# Fitting a Minibinder to a Corynebacterium Cupin

A binder for this site on a cupin type-2 domain-containing protein from Corynebacterium faces a mixed surface. It must cover hydrophobic side chains on the target's strands while accommodating nearby arginines, lysines and histidines. The minibinder considered here had 92 residues and met the site with its first strand, its first helix and several loops. All complexes were modeled, and all binding outcomes were predicted from them rather than measured.

Target sequence: MNDSPNPSSEQSSAHQEASHSPLIDLDLVALAPPTDPERKRPGVKRVLNGERANLILFSFAPGQTLPDHKAAHPIIVQAIRGEVNFTCGEKTVTLSPGNMVHLPAYTVHSVAAPLPEMDSDSPAQQADAQPALMLLTMLTG

Starting binder: MRRLDVSKDVYAEIIEENGKLTIIVYLKDDDGNLQKFVFYVEFYDPEKKTARLTLNLTGLDGWSAFIISNSVYVAFSELGLDFSKSVEIIRN

Each candidate carried changes to the binder and was compared with its parent, the best design up to that point.

## The rim and the helix face

Predicted binding was essentially unchanged by S84Q. The loop serine had grazed target T140, and glutamine added only glancing contact with target N49 and N54. The starting design remained the parent.

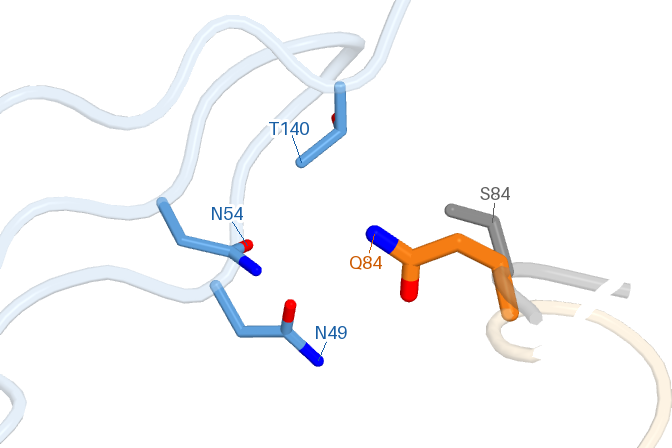
S84Q beside target N49, N54 and T140, with the old side chain gray, the new one orange and target residues blue. Each close-up shows one of several predicted models, with close polar atoms joined by dashes; the description keeps to bonds found in a majority of the models.

D30L+F66M+Y73F was predicted to bind more weakly. On the binder's helix, F66 had lain against a hydrophobic patch of target V44, I56, F58 and L136, whereas methionine reached only F58. Binder L30 lost the hydrogen bond to the target K40 backbone, and F73 lost contact with target H73. Any of these losses could have contributed.

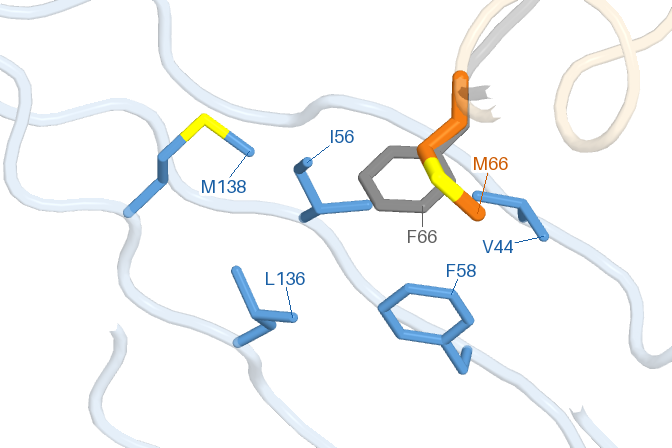
F66M among target V44, I56, F58, L136 and M138.

D30V+W63M+S69Y was a far poorer predicted binder. In the parent, D30 had bonded to the target K40 backbone, W63 had rested on target R41 and L66, and S69 had brushed target R46. The candidate could not be placed reliably, so no new contacts could explain the result.

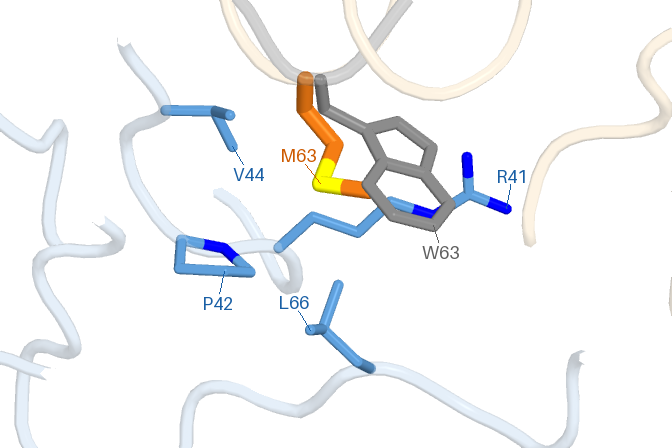
W63M near target R41, P42, V44 and L66.

W63Y was predicted to boost binding greatly, and this candidate became the parent. Tyrosine kept the contacts with target R41 and L66 and added V44, while binder K8 gained contact with target P67. A few contacts elsewhere were lost. A smaller aromatic ring may have fitted better between the arginine and leucine side chains.

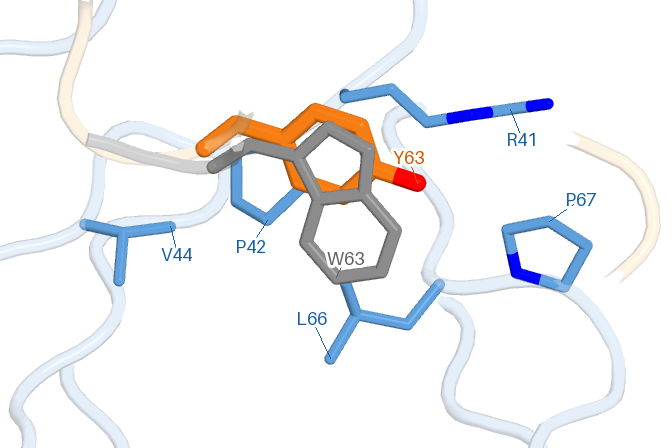
W63Y with target R41, V44, L66 and P67.

## The basic loop and the strand edge

S7G+D30E+Y73D was predicted to bind much more tightly, and all three changes were carried forward. Binder E30 kept aspartate's salt bridge to target R39, but also lay along R39 and K40 and hydrogen-bonded to the backbone of K40 and R41, plausibly through its longer reach. Glycine made lighter contact with target H69 than serine had, and binder D73 gave up tyrosine's hydrogen bond to target R46. No single change could be credited.

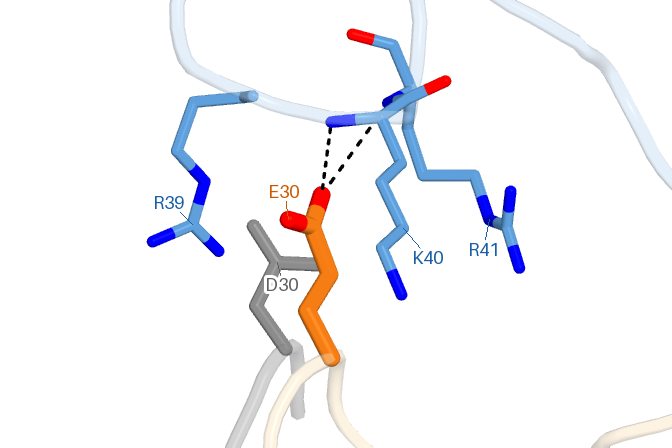
D30E beside target R39, K40 and R41.

Against this new parent, V6Q+F66M+N70Q was expected to hurt binding. Binder Q6 preserved the backbone pairing with target K70, but methionine lacked phenylalanine's contact with target L136. Binder Q70 traded asparagine's hydrogen bond to the target K70 backbone for contact with A71 and M138, perhaps a poor exchange.

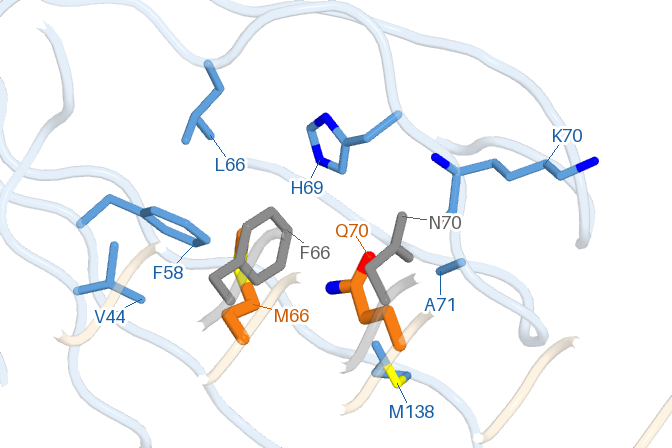
F66M+N70Q with target V44, F58, K70, A71 and M138.

G7H was predicted to diminish binding. Glycine had skimmed target D68 and H69, whereas histidine pressed against P67 and H69, and binder I67 lost its own contact with H69. A large side chain on the strand may have competed with the helix for this surface.

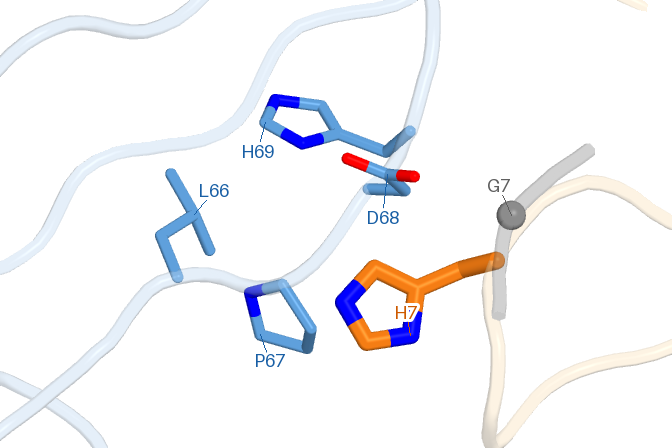
G7H next to target P67, D68 and H69.

## The helix over the hydrophobic patch

Y63F left predicted binding about the same, and the parent kept tyrosine. Both rings rested on target R41 and L66, suggesting that the ring mattered more than its hydroxyl group.

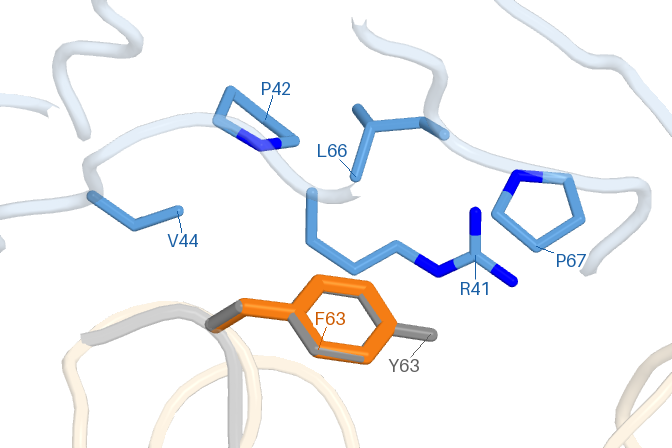
Y63F near target R41, P42, V44 and L66.

With Y63Q+F66M+S69R, predicted binding was reduced. Glutamine bonded to the target P42 backbone but left L66, and methionine retained only target F58. Binder R69 hydrogen-bonded to target N49 while bringing a positive charge close to target R46. Thinner hydrophobic contact and charge repulsion were both plausible costs.

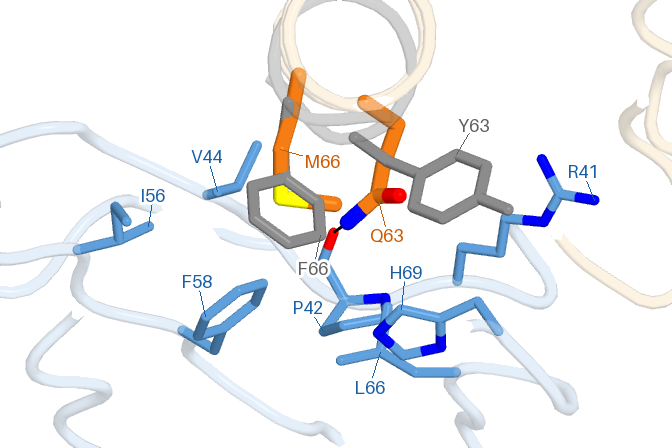
Y63Q+F66M among target R41, P42, V44, F58 and L66.

## The strand pairing and its surroundings

V6D+E30D+F83N made no appreciable difference to predicted binding and was not retained. Binder position 6 lost its backbone pairing with target K70, and position 83 left target H73. Binder D30 kept the salt bridge to target R39, while F66 gained contact with target H69. The lost contacts were apparently dispensable or offset.

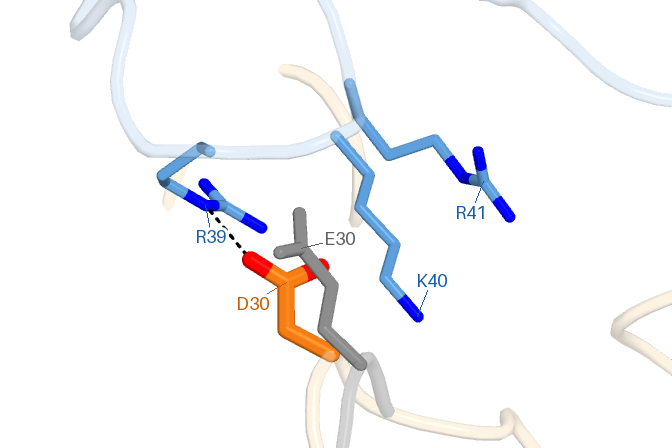
E30D alongside target R39, K40 and R41.

V6H+G7F+G62F was predicted to bind far more weakly. Binder F7 spread over target H69, K70 and V108, and F62 met target V44. However, the backbone hydrogen bonds from binder positions 6 and 8 to target K70 and D68 disappeared. Added side-chain contact seemingly could not replace that pairing.

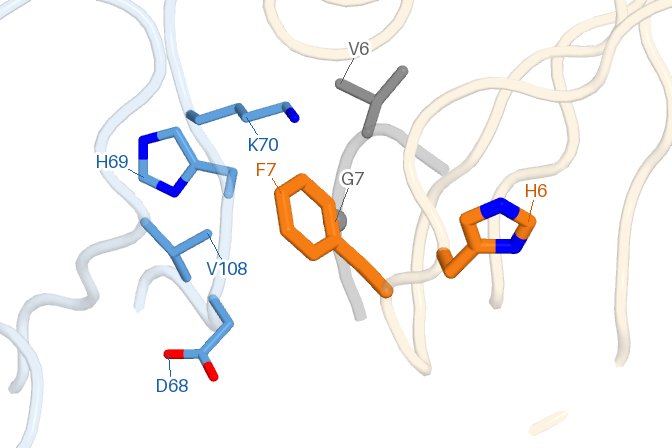
V6H+G7F with target D68, H69, K70 and V108.

Predicted binding held roughly steady with G62L, so the parent stood. Leucine settled against target G43 and V44, where glycine had made scant contact, but binder F66 lost target L136 and other contacts lapsed. The gains and losses may have balanced.

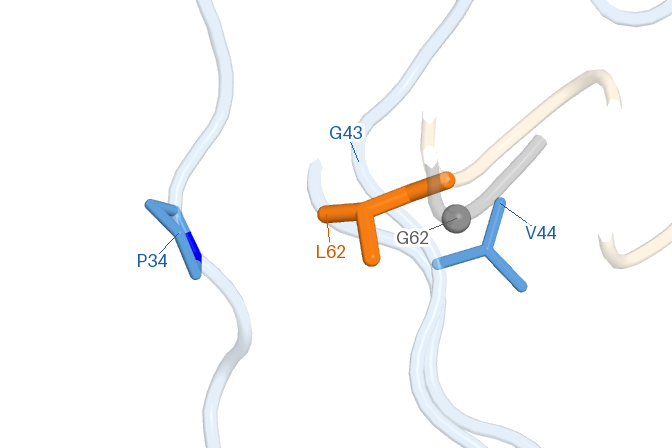
G62L near target P34, G43 and V44.

G7Y+K8Q+F83I was expected to hurt binding severely. Tyrosine lay against target D68 and H69, and isoleucine against A72 and H73, but binder Q8 lost lysine's contact with target P67 and its backbone bond to D68. Binder V6 also lost its pairing with target K70, and binder D9 its salt bridge to target R41. Bulk at position 7 again accompanied a loosened strand.

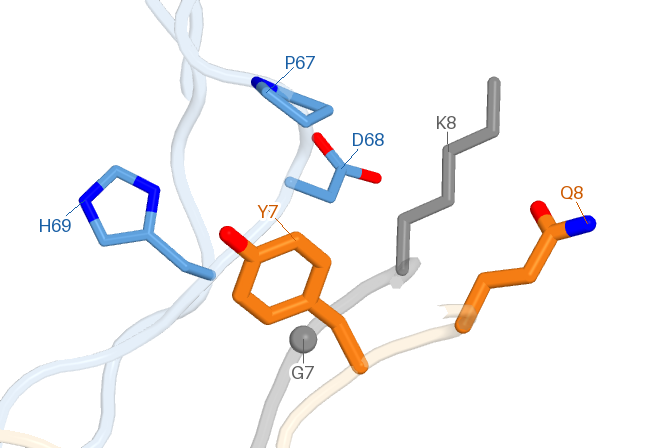
G7Y+K8Q beside target P67, D68 and H69.

## The helix and its flanking loops

F66P gave a poorer predicted binder. Proline kept contact with target V44 but lost F58 and L136. The missing ring probably mattered, although proline can also distort a helix because it lacks a backbone amide hydrogen.

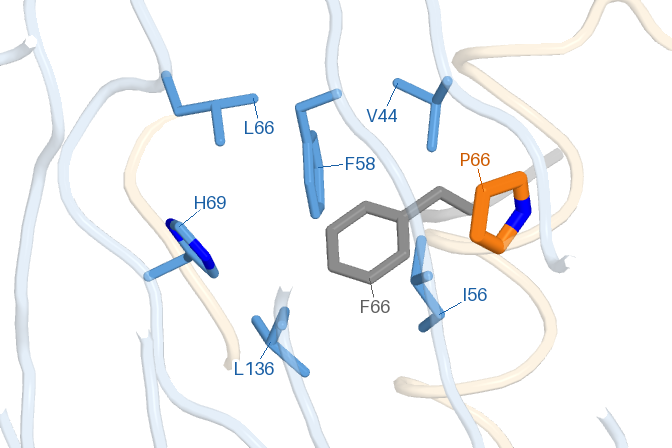
F66P facing target V44, I56, F58 and L136.

Predicted binding was sharply reduced by E30Q+Y63E+F66E. The changes removed the charge that had paired with target R39 and replaced the rings covering target L66, V44, F58 and L136 with carboxylates. Burying charge on a nonpolar surface is generally costly, but no dependable binding geometry emerged to test that explanation.

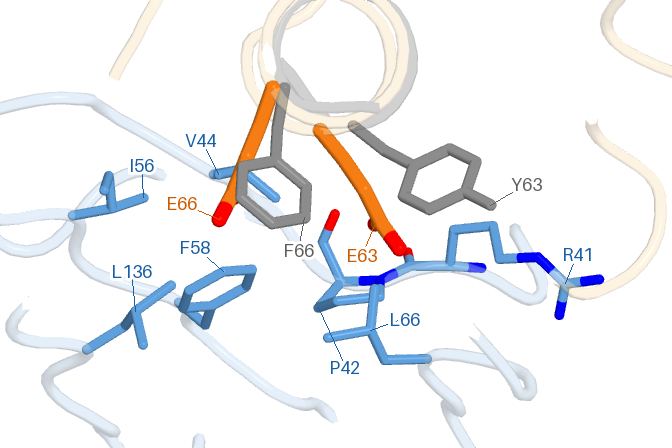
Y63E+F66E, laid onto the parent's pose, with target R41, V44, F58, L66 and L136.

E30W+Y63F+S77W was predicted to diminish binding. Binder W30 still touched target R39 and K40, but without glutamate's salt bridge or hydrogen bonds. Binder W77 contacted target A72 and Y106 but lost serine's hydrogen bond to Y106. Since Y63F alone had been neutral, the tryptophans were the likelier cause.

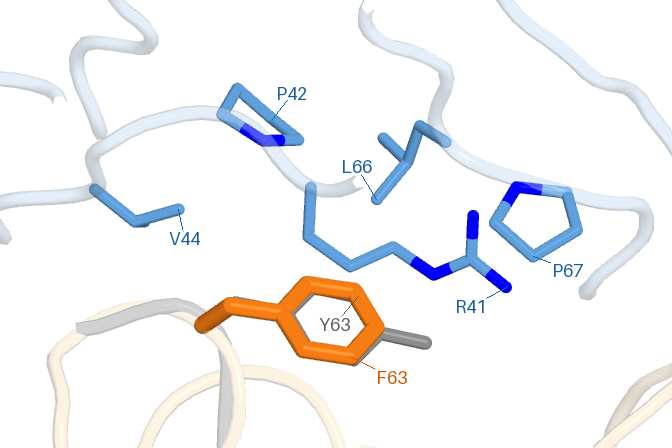
Y63F beside target R41, V44, L66 and P67.

G7Q+F66L+D73M was a much poorer predicted binder. Glutamine met target H69, leucine reached target I56 instead of L136, and methionine covered target A72, H73 and M138. The whole binder shifted, and its V6, K8 and D9 lost contacts with target K70, P67 and R41, respectively. Those losses may have outweighed the new packing.

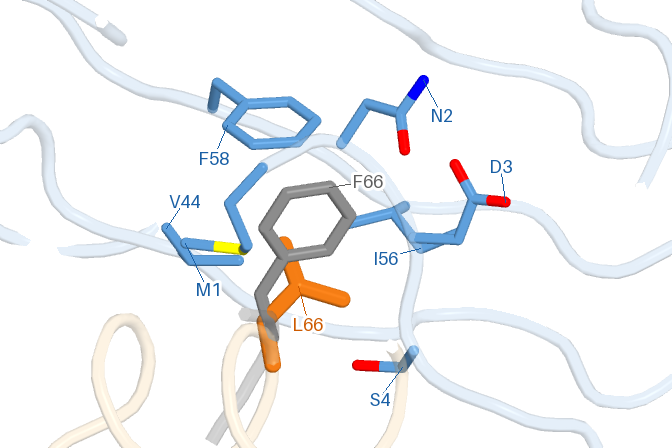
F66L with target V44, I56, F58 and the target's N-terminal residues.

R91E was predicted to bind more tightly and was kept. The binder's loop arginine had lain against target R46, placing like charges together, whereas glutamate formed a salt bridge with it. Binder S69 and D73 also gained hydrogen bonds to target R46 and H73, respectively, although some packing on target Y106 and H73 was lost. Turning repulsion into attraction was the simplest explanation.

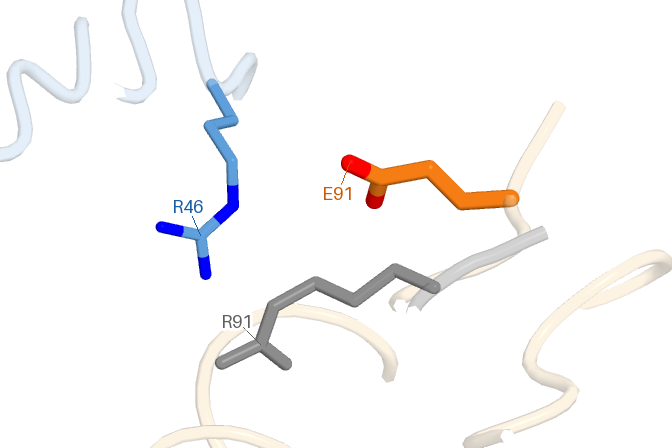
R91E beside target R46, with the old binder laid onto the new pose.

## The interface as a whole

The best design carried S7G+D30E+W63Y+Y73D+R91E. It had a confidently modeled interface and was a far better predicted binder than the start.

Final binder: MRRLDVGKDVYAEIIEENGKLTIIVYLKDEDGNLQKFVFYVEFYDPEKKTARLTLNLTGLDGYSAFIISNSVDVAFSELGLDFSKSVEIIEN

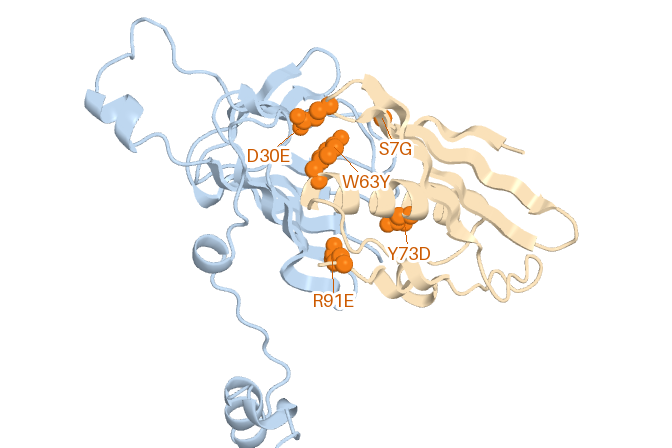
The final complex, with the target pale blue, the binder pale orange and side chains that differ from the start as orange spheres.

The predictions favored two aromatic side chains on the binder's helix: tyrosine or phenylalanine at position 63, against target R41 and L66, and phenylalanine at 66, over target V44, F58 and L136. Every candidate that replaced F66 fared worse, although only proline was tested alone. Along the binder's strand, they favored glycine at 7, with the neighboring backbone paired to target D68 and K70.

Around this center, the predictions favored acidic binder residues facing target arginines: glutamate, or possibly aspartate, at 30 for R39, D9 for R41, and glutamate at 91 for R46. Small polar side chains at binder positions 69, 70, 73 and 77 supplied hydrogen bonds whose individual worth was not isolated, while 62 and 84 tolerated the single changes tried. The predictions argued against bulk at 7, tryptophan at 63, loss of either aromatic ring, loss of the acid at 30, and positive charge beside target R46.